# Sequence changes in a nanobody designed against RuvC

The target is the crossover junction endodeoxyribonuclease RuvC from Prevotella.

Target sequence: MAIKQTVSKQSGETPEKVILSIDGATKTGYAIWRNGAIVKSGTKQLSRKNGKRLNEYRKWLLDTVVEWQVTNIIAEDIYREHNHLMDKTYKALSQIQGVTEMASEETHTESKFINPLTVKRYMINGTTCNRAKDKQRMINRVTALGYNLETPTADDEADAIGIMLYYLDSHDLPITHPKK

Starting nanobody, the binder (numbered sequentially along the chain): QVQLVESGGGLVQAGGSLRLSCAASGRLSGIKHLGWFRQAPGKEREIVGAIQRVVGVPYYADSVRGRVTISRDYAQNTVYLQMNSLKPEDTAVYYCAAIRTFLTEDTLNHVEYAYWGQGTQVTVSS

A model of the two together, with the target as the first chain:
Amino acid sequence: MAIKQTVSKQSGETPEKVILSIDGATKTGYAIWRNGAIVKSGTKQLSRKNGKRLNEYRKWLLDTVVEWQVTNIIAEDIYREHNHLMDKTYKALSQIQGVTEMASEETHTESKFINPLTVKRYMINGTTCNRAKDKQRMINRVTALGYNLETPTADDEADAIGIMLYYLDSHDLPITHPKK
Amino acid sequence: QVQLVESGGGLVQAGGSLRLSCAASGRLSGIKHLGWFRQAPGKEREIVGAIQRVVGVPYYADSVRGRVTISRDYAQNTVYLQMNSLKPEDTAVYYCAAIRTFLTEDTLNHVEYAYWGQGTQVTVSS
Repeated sequence: MAIKQTVSKQSGETPEKVILSIDGATKTGYAIWRNGAIVKSGTKQLSRKNGKRLNEYRKWLLDTVVEWQVTNIIAEDIYREHNHLMDKTYKALSQIQGVTEMASEETHTESKFINPLTVKRYMINGTTCNRAKDKQRMINRVTALGYNLETPTADDEADAIGIMLYYLDSHDLPITHPKK
Repeated sequence: QVQLVESGGGLVQAGGSLRLSCAASGRLSGIKHLGWFRQAPGKEREIVGAIQRVVGVPYYADSVRGRVTISRDYAQNTVYLQMNSLKPEDTAVYYCAAIRTFLTEDTLNHVEYAYWGQGTQVTVSS
């Protein structure tokens, strides 16, 4: 049964929106937004064994939704595009996306998948021809805004924060960055 | 309701520098960029540059690239335009504006500006 949002007389009657952004992969980046701020971010390392990876991802996702009372899941979309992902990689990422969709239905959360090129353009004016440079530029942009990544090379966490910031801005939701 | 207040205009000698400020207040949700435009006497208003409200990526018009810097102070919701190596051709009224659509998307040719400041005069003498 889906959780319904109702028109609020005052903001206190509307259910609190809690957004989880995900850069889903074997090393999954995530961020959680609540009350105008990103309150948690990090990475989740999954097994390289396919079936175990999907089980671990599903359990982590469902536990996270319950723990944080997540209402919206925003994930990086998968394209078999000009970047020419290896067939094995495309299949693995598609399976993770499928688990995300199932979890969204099971928990009655809203889900949306966002083009990663759109996020890179928004965050760094990035282009596909400079992919390695774009990863470092994303980390640099996110840390310049005040976010402390779990490691200096947590590009998956940085990407998840980027997905979140794009989604918030495109949907006119508030964001206060951490103070440096 | 968004209010934009420019300051920092004035008279400056050619080769000099000037820093303009734009204080933004009110409900900024829905504003994708804060930007600077200018209008010289007898000419059309033109973009100088803009900065994303949320993440701070700047954009500069080709005519001023390398001579200006746009930055912002997130704590005060203030946007700055630092102009260096000023020329008499830079003489114009400079306007702060709030832009409702993303400038970086391929289809932004129809960008609409929601709010404008009153403008501040910059005069560069030779």

All structures and outcomes described here are computed predictions, and none has been measured.

Trial 1. Following G56N in CDR2 and T104I in CDR3, the target is predicted to be bound less well than by the starting design, which remains the reference. Binder G56 only grazes target R141, whereas N56 makes a backbone hydrogen bond to it and rests against target L145. Position 104 has no steady contact in either form. Nearby, binder Q52 trades its hydrogen bond to the backbone of target Y122 for one to D169, and binder K32 and V54 stop packing against target D169 and I175, respectively. The asparagine may gain its contacts at its neighbours' expense, although neither change is tested alone.

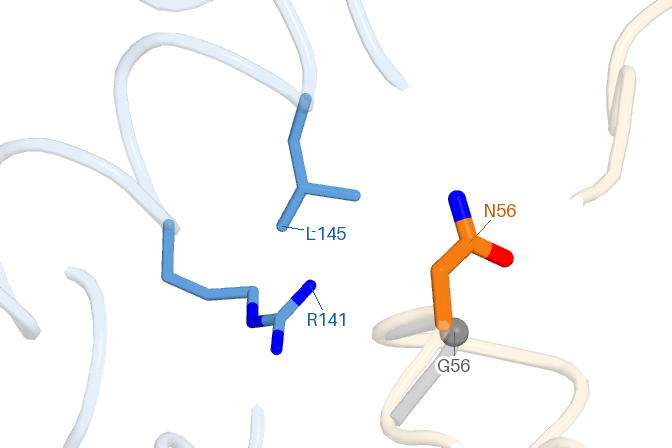
G56N beside target R141 and L145, with the old side chain in gray, the new one in orange and the target's residues in blue. In every panel, a dashed line is a polar contact in that particular model; only those that persist from model to model count as bonds in the text.

Trial 2. The complex formed by the target and the binder bearing P58A in CDR2 and Y113F in CDR3 is likely tighter than with the reference. Neither position touches the target steadily, before or after, so the contacts do not explain the gain. Removing a proline could let CDR2 settle more easily, but this is conjecture. Both changes are carried forward in the new reference.

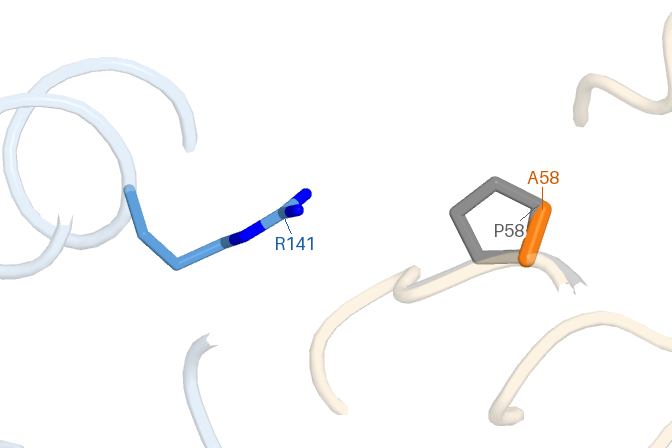
P58A, shown with target R141.

Trial 3. With S29L in place in CDR1, the binder is predicted to outperform the reference. The serine makes a hydrogen bond to the backbone of target D172. Leucine gives this up and lies against D172, L173 and P174, a stretch of target loop that offers nonpolar surface. Covering that surface is probably worth more than an exposed hydrogen bond, for which water competes. L29 joins the reference.

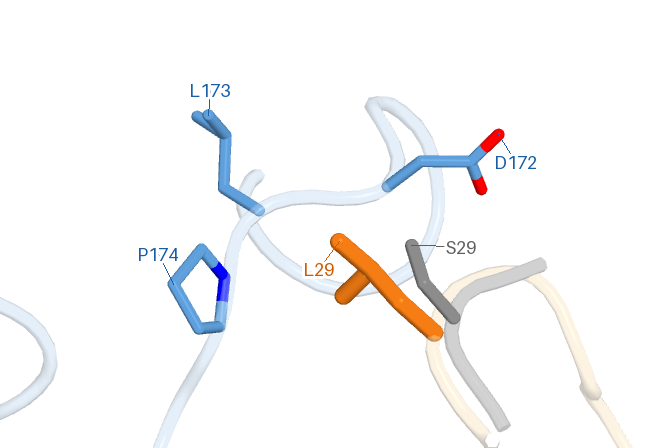
S29L with target D172, L173 and P174.

Trial 4. Following G30R in CDR1, the target is expected to be bound about as well as by the reference. The glycine scarcely reaches target D172, and the arginine leans on it without forming the salt bridge that their charges might suggest. Binder R53 gains a salt bridge to target D169, while binder L29 loses contact with target L173. These shifts may offset one another, and the change is not retained.

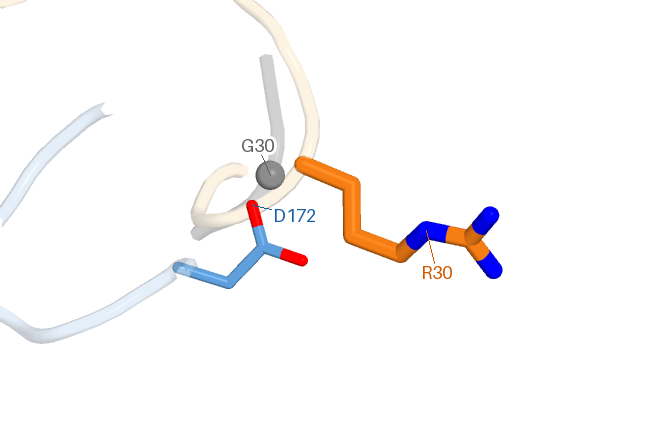
G30R beside target D172.

Trial 5. The complex formed with the binder bearing I31Y in CDR1 and F102S in CDR3 is likely looser than with the reference. Binder I31 only brushes target D169, and the tyrosine finds no lasting contact. Binder F102 lies against the helical target residues Y122, D169 and S170, all of which the small, polar serine leaves behind. Loss of the aromatic ring is the more evident explanation, though I31Y may contribute. Neither change is kept.

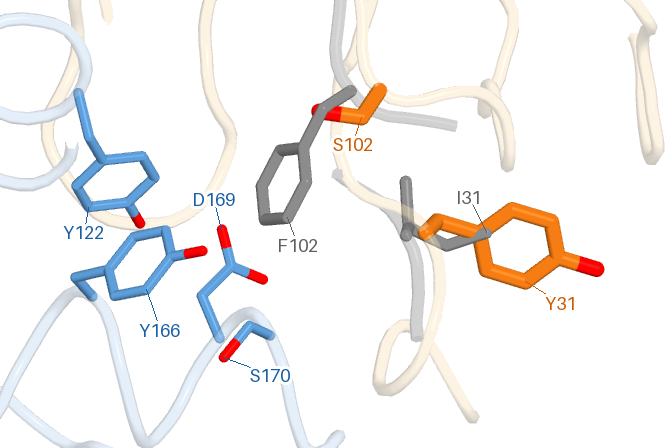
F102S and I31Y, with target Y122, Y166, D169 and S170.

Trial 6. With G56S and V57T in place in CDR2, the binder is predicted to underperform the reference. In the current reference, binder G56 makes a backbone hydrogen bond to target R141, which is lost with serine. Binder V57 rests on target I124 and N125; threonine keeps N125, releases I124 and forms hydrogen bonds to the backbones of Y122 and M123. The salt bridge between binder R53 and target D169 also appears. The new polar contacts apparently fail to repay what is lost, and both changes are dropped.

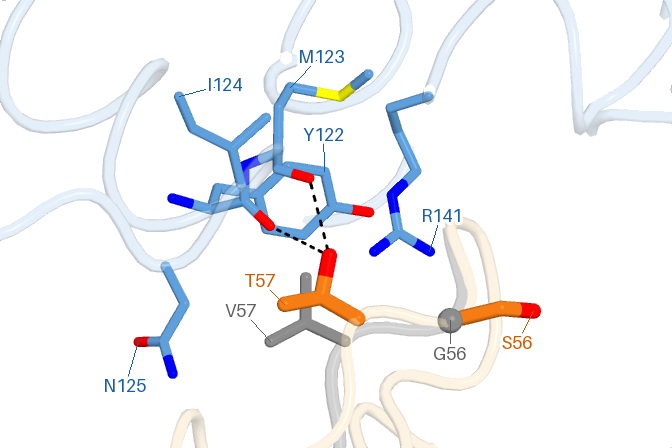
V57T and G56S, with target Y122, M123, I124, N125 and R141.

Trial 7. Following E105M in CDR3, predicted binding is about the same as for the reference. The glutamate makes only marginal contact with target N125, and the methionine has no steady partner. Exchanging a charged side chain for a nonpolar one probably matters little this far toward the edge of the interface. The reference is unchanged.

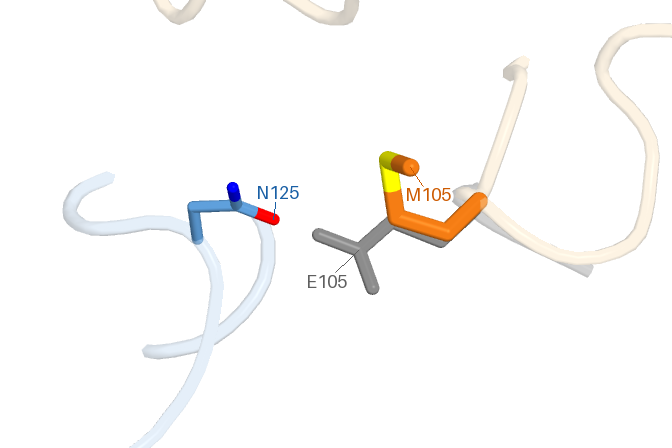
E105M near target N125.

Trial 8. The complex formed with the binder bearing R53F in CDR2 and F102G in CDR3 is likely much looser than with the reference. Glycine at 102 gives up the contacts with target Y122, D169 and S170, and phenylalanine at 53 loses the arginine's slight contact with D169. Binder Q52, V54 and framework Y74 also stop packing against target Y122, I175 and L145, respectively, although Y74 gains a hydrogen bond to the backbone of I175. The penalty exceeds that in trial 5, which also removed F102, so R53 may matter more than its slight contact implies. The pair is discarded.

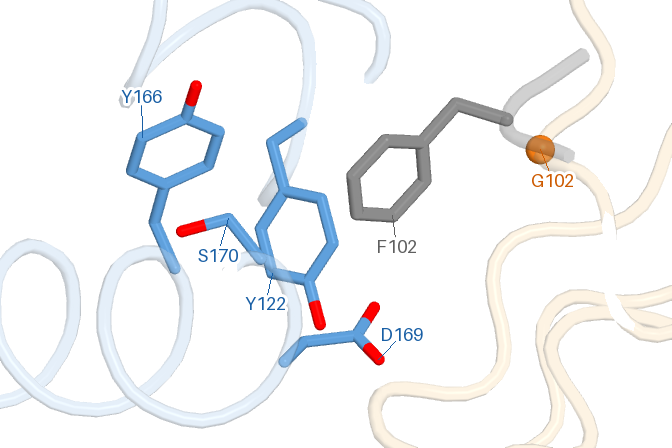
F102G with target Y122, Y166, D169 and S170.

Trial 9. With G30Y in CDR1 and R53S in CDR2, the binder is predicted to fall far short of the reference. The tyrosine settles against target D172, which the glycine hardly reaches, while the serine has no steady contact with the target. These small differences do not account for so large a loss. Since position 30 accepted a bulky arginine in trial 4, suspicion falls on the removal of R53, whose positive charge suits the acidic target D169. The pairing leaves this unproven, and the reference stands.

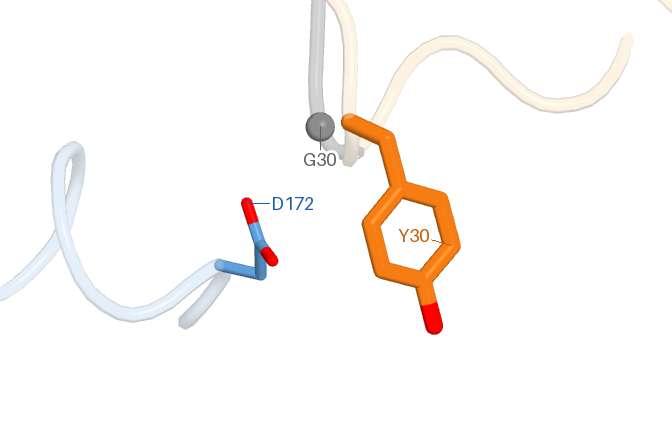
G30Y beside target D172.

Trial 10. Following L29Y in CDR1 and V54F in CDR2, the target is expected to be bound far less well than by the reference. Tyrosine at 29 keeps target D172 but loses L173 and P174, while binder G30 gains a backbone hydrogen bond to D172. Phenylalanine at 54 preserves the valine's contacts with target D169 and I175 and its backbone hydrogen bond to H177, and it also reaches L168. The extra contact does not rescue the design, perhaps because the leucine's nonpolar contacts are gone or because the ring crowds its site. Neither change is adopted.

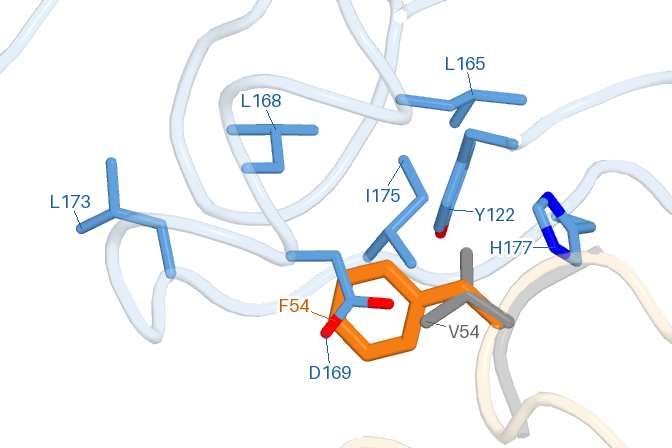
V54F among target Y122, L165, L168, D169, L173, I175 and H177.

Trial 11. The complex formed with the binder bearing V55L in CDR2 is likely much looser than with the reference. Binder V55 sits among target Y122, M123, L145 and L165, a largely hydrophobic pocket of helical residues, and its backbone forms a hydrogen bond to R141. Leucine loses both L145 and that bond. Binder Q52 also lets go of target Y122, and binder V57 of N125; new contacts from binder R53 to target D169 and binder V54 to L165 do not compensate. One extra carbon and a different branch point seem enough to unseat the loop, and the valine stays.

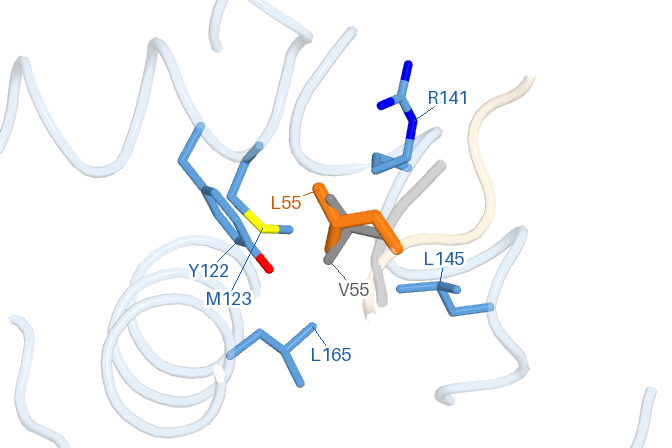
V55L among target Y122, M123, R141, L145 and L165.

Trial 12. With L29S in CDR1 and F102M in CDR3, the binder is predicted to underperform the reference. The restored serine has no steady contact, so the packing against target D172, L173 and P174 disappears. Methionine at 102 touches the same target residues as phenylalanine, namely Y122, D169 and S170. Reversing the gain of trial 3 could explain the result by itself, which leaves open whether methionine is an adequate substitute. Both changes are set aside.

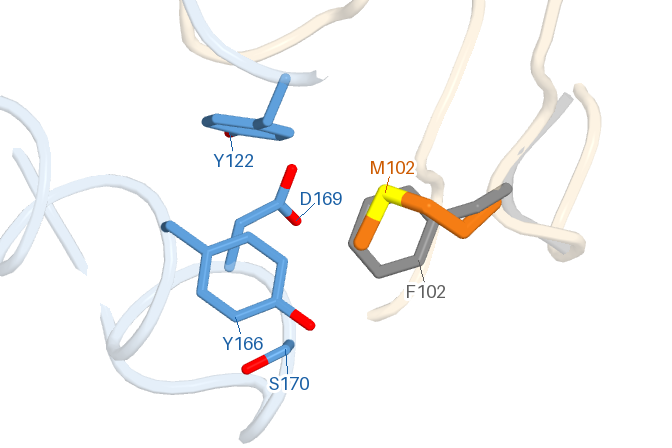
F102M with target Y122, Y166, D169 and S170.

Trial 13. Following K32R in CDR1 and V55T in CDR2, predicted binding is weaker than for the reference. Binder K32 forms salt bridges with both target D169 and D172 and a hydrogen bond to the D169 backbone; arginine keeps all but the D169 salt bridge. Threonine at 55 retains only target Y122, losing M123, L145, L165 and the hydrogen bond to R141, while binder V54 picks up L165. Threonine has nearly the shape of valine, so its hydroxyl is probably ill suited to the pocket, but either change could contribute. The reference is retained.

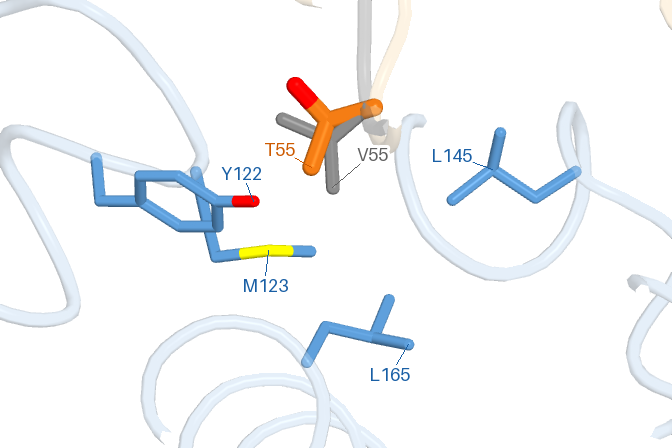
V55T with target Y122, M123, L145 and L165.

Trial 14. The complex formed with the binder bearing V55D is likely much looser than with the reference. The prediction no longer places the binder on the target with any confidence, so no new contacts can be described. In the valine's position, aspartate would bury a charge among target Y122, M123, L145 and L165, with little to replace the water it sheds. That cost plausibly explains the result, and the change is rejected.

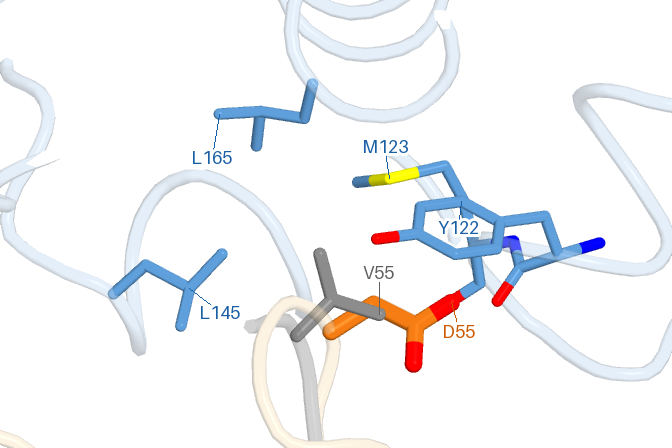
V55D laid onto the earlier design's pose, with target Y122, M123, L145 and L165.

Trial 15. With L29I and K32S in place in CDR1, the binder is predicted to perform far below the reference. Isoleucine only skims target D172 and misses L173 and P174. Serine at 32 loses both salt bridges and the hydrogen bond, remaining just within reach of target D169. Although binder V55 gains packing against target R141, CDR1 has given up its nonpolar and charged contacts together, and their shares of the loss cannot be separated. Neither change is carried forward.

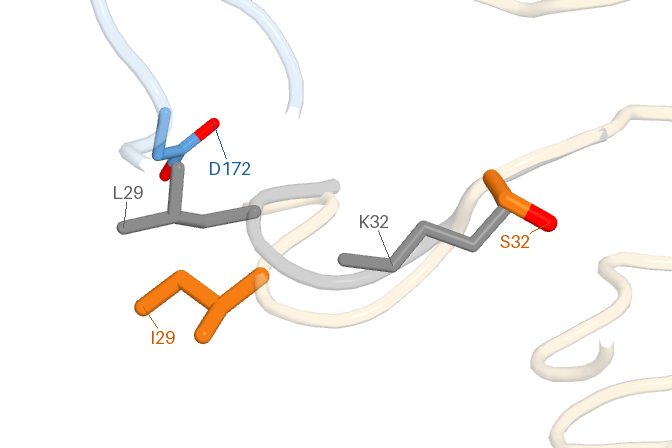
L29I and K32S near target D172, with the old binder laid onto the new pose.

Trial 16. Following V54G in CDR2, the target is expected to be bound far less well than by the reference. The backbone hydrogen bond to target H177 survives, but the packing against D169 and I175 goes with the side chain. Binder L29 also loses target L173 and P174, and binder Y74 loses L145, while binder Y59 gains a hydrogen bond to the backbone of target R121. The valine thus appears both to fill space and to hold other contacts in position, and it is kept.

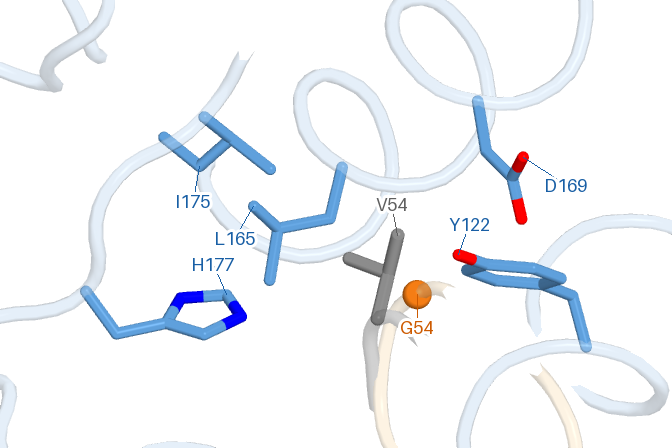
V54G with target Y122, L165, D169, I175 and H177.

Trial 17. The complex formed with the binder bearing G30S in CDR1 and L103I in CDR3 is likely tighter than with the reference. Serine, like glycine, scarcely touches target D172, and position 103 has no steady contact in either form. Binder R53 gains its salt bridge to target D169, and binder L29 loses target L173. The same exchange brought no benefit in trial 4, so the contacts leave this gain unexplained. Both changes enter the reference.

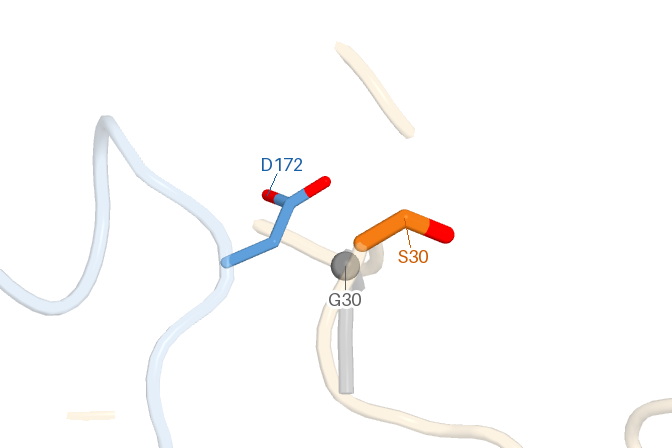
G30S beside target D172.

Trial 18. With V54F and V55L in place in CDR2, the binder is predicted to underperform the reference by a wide margin. The two valines contact target D169 and I175 and the pocket around M123, whereas the variant yields no reliable arrangement on the target. V55L alone carried a large penalty in trial 11, and enlarging its neighbour as well probably leaves the loop too bulky for the site. Both valines remain.

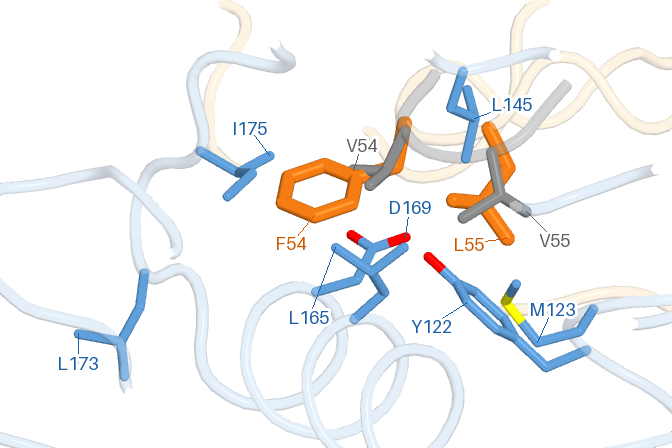
V54F and V55L, with target Y122, M123, L145, L165, D169, L173 and I175.

The best design overall is that of trial 17, which carries S29L, G30S, P58A, L103I and Y113F. It is predicted to bind far better than the starting design, and its interface is modelled with confidence.

Final sequence: QVQLVESGGGLVQAGGSLRLSCAASGRLLSIKHLGWFRQAPGKEREIVGAIQRVVGVAYYADSVRGRVTISRDYAQNTVYLQMNSLKPEDTAVYYCAAIRTFITEDTLNHVEFAYWGQGTQVTVSS

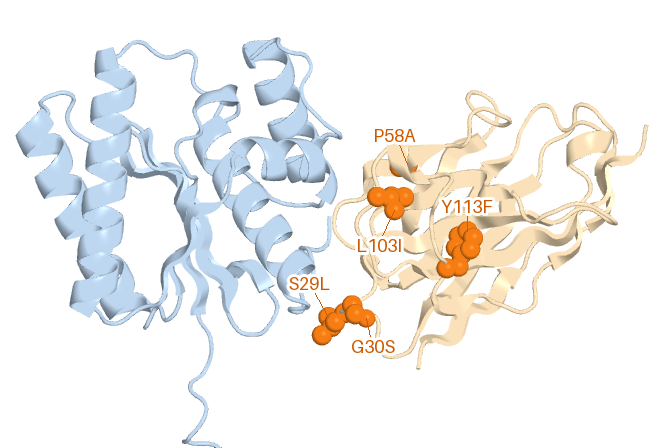
The whole final complex, with the target in pale blue, the binder in pale orange and the side chains that differ from the start as orange spheres.

Against this target, the predictions favor a pair of compact hydrophobic side chains in CDR2. Binder V55 fills the pocket formed by target Y122, M123, L145 and L165, and binder V54 lies against target D169 and I175. Backbone hydrogen bonds from binder positions 54 to 56 reach target H177 and R141. Around this core, binder Q52 contacts target Y122, V57 and Y59 rest on target N125, and framework Y74 meets target L145 and H177.

The predictions also favor leucine at binder position 29, over the target loop at D172 and P174. On evidence from paired changes only, they favor lysine at 32 and arginine at 53, facing the acidic patch of target D169 and D172, and a large nonpolar side chain such as phenylalanine at 102, against target Y122, Y166, D169 and S170.

The changes to avoid are, most clearly, lengthening or charging the side chain at binder position 55 and removing the one at 54. Less certainly, the predictions disfavor an aromatic ring at 54, polar replacements at 55 to 57, loss of either positive charge and a small residue at 102. New contacts are a poor guide when they come at the cost of established ones.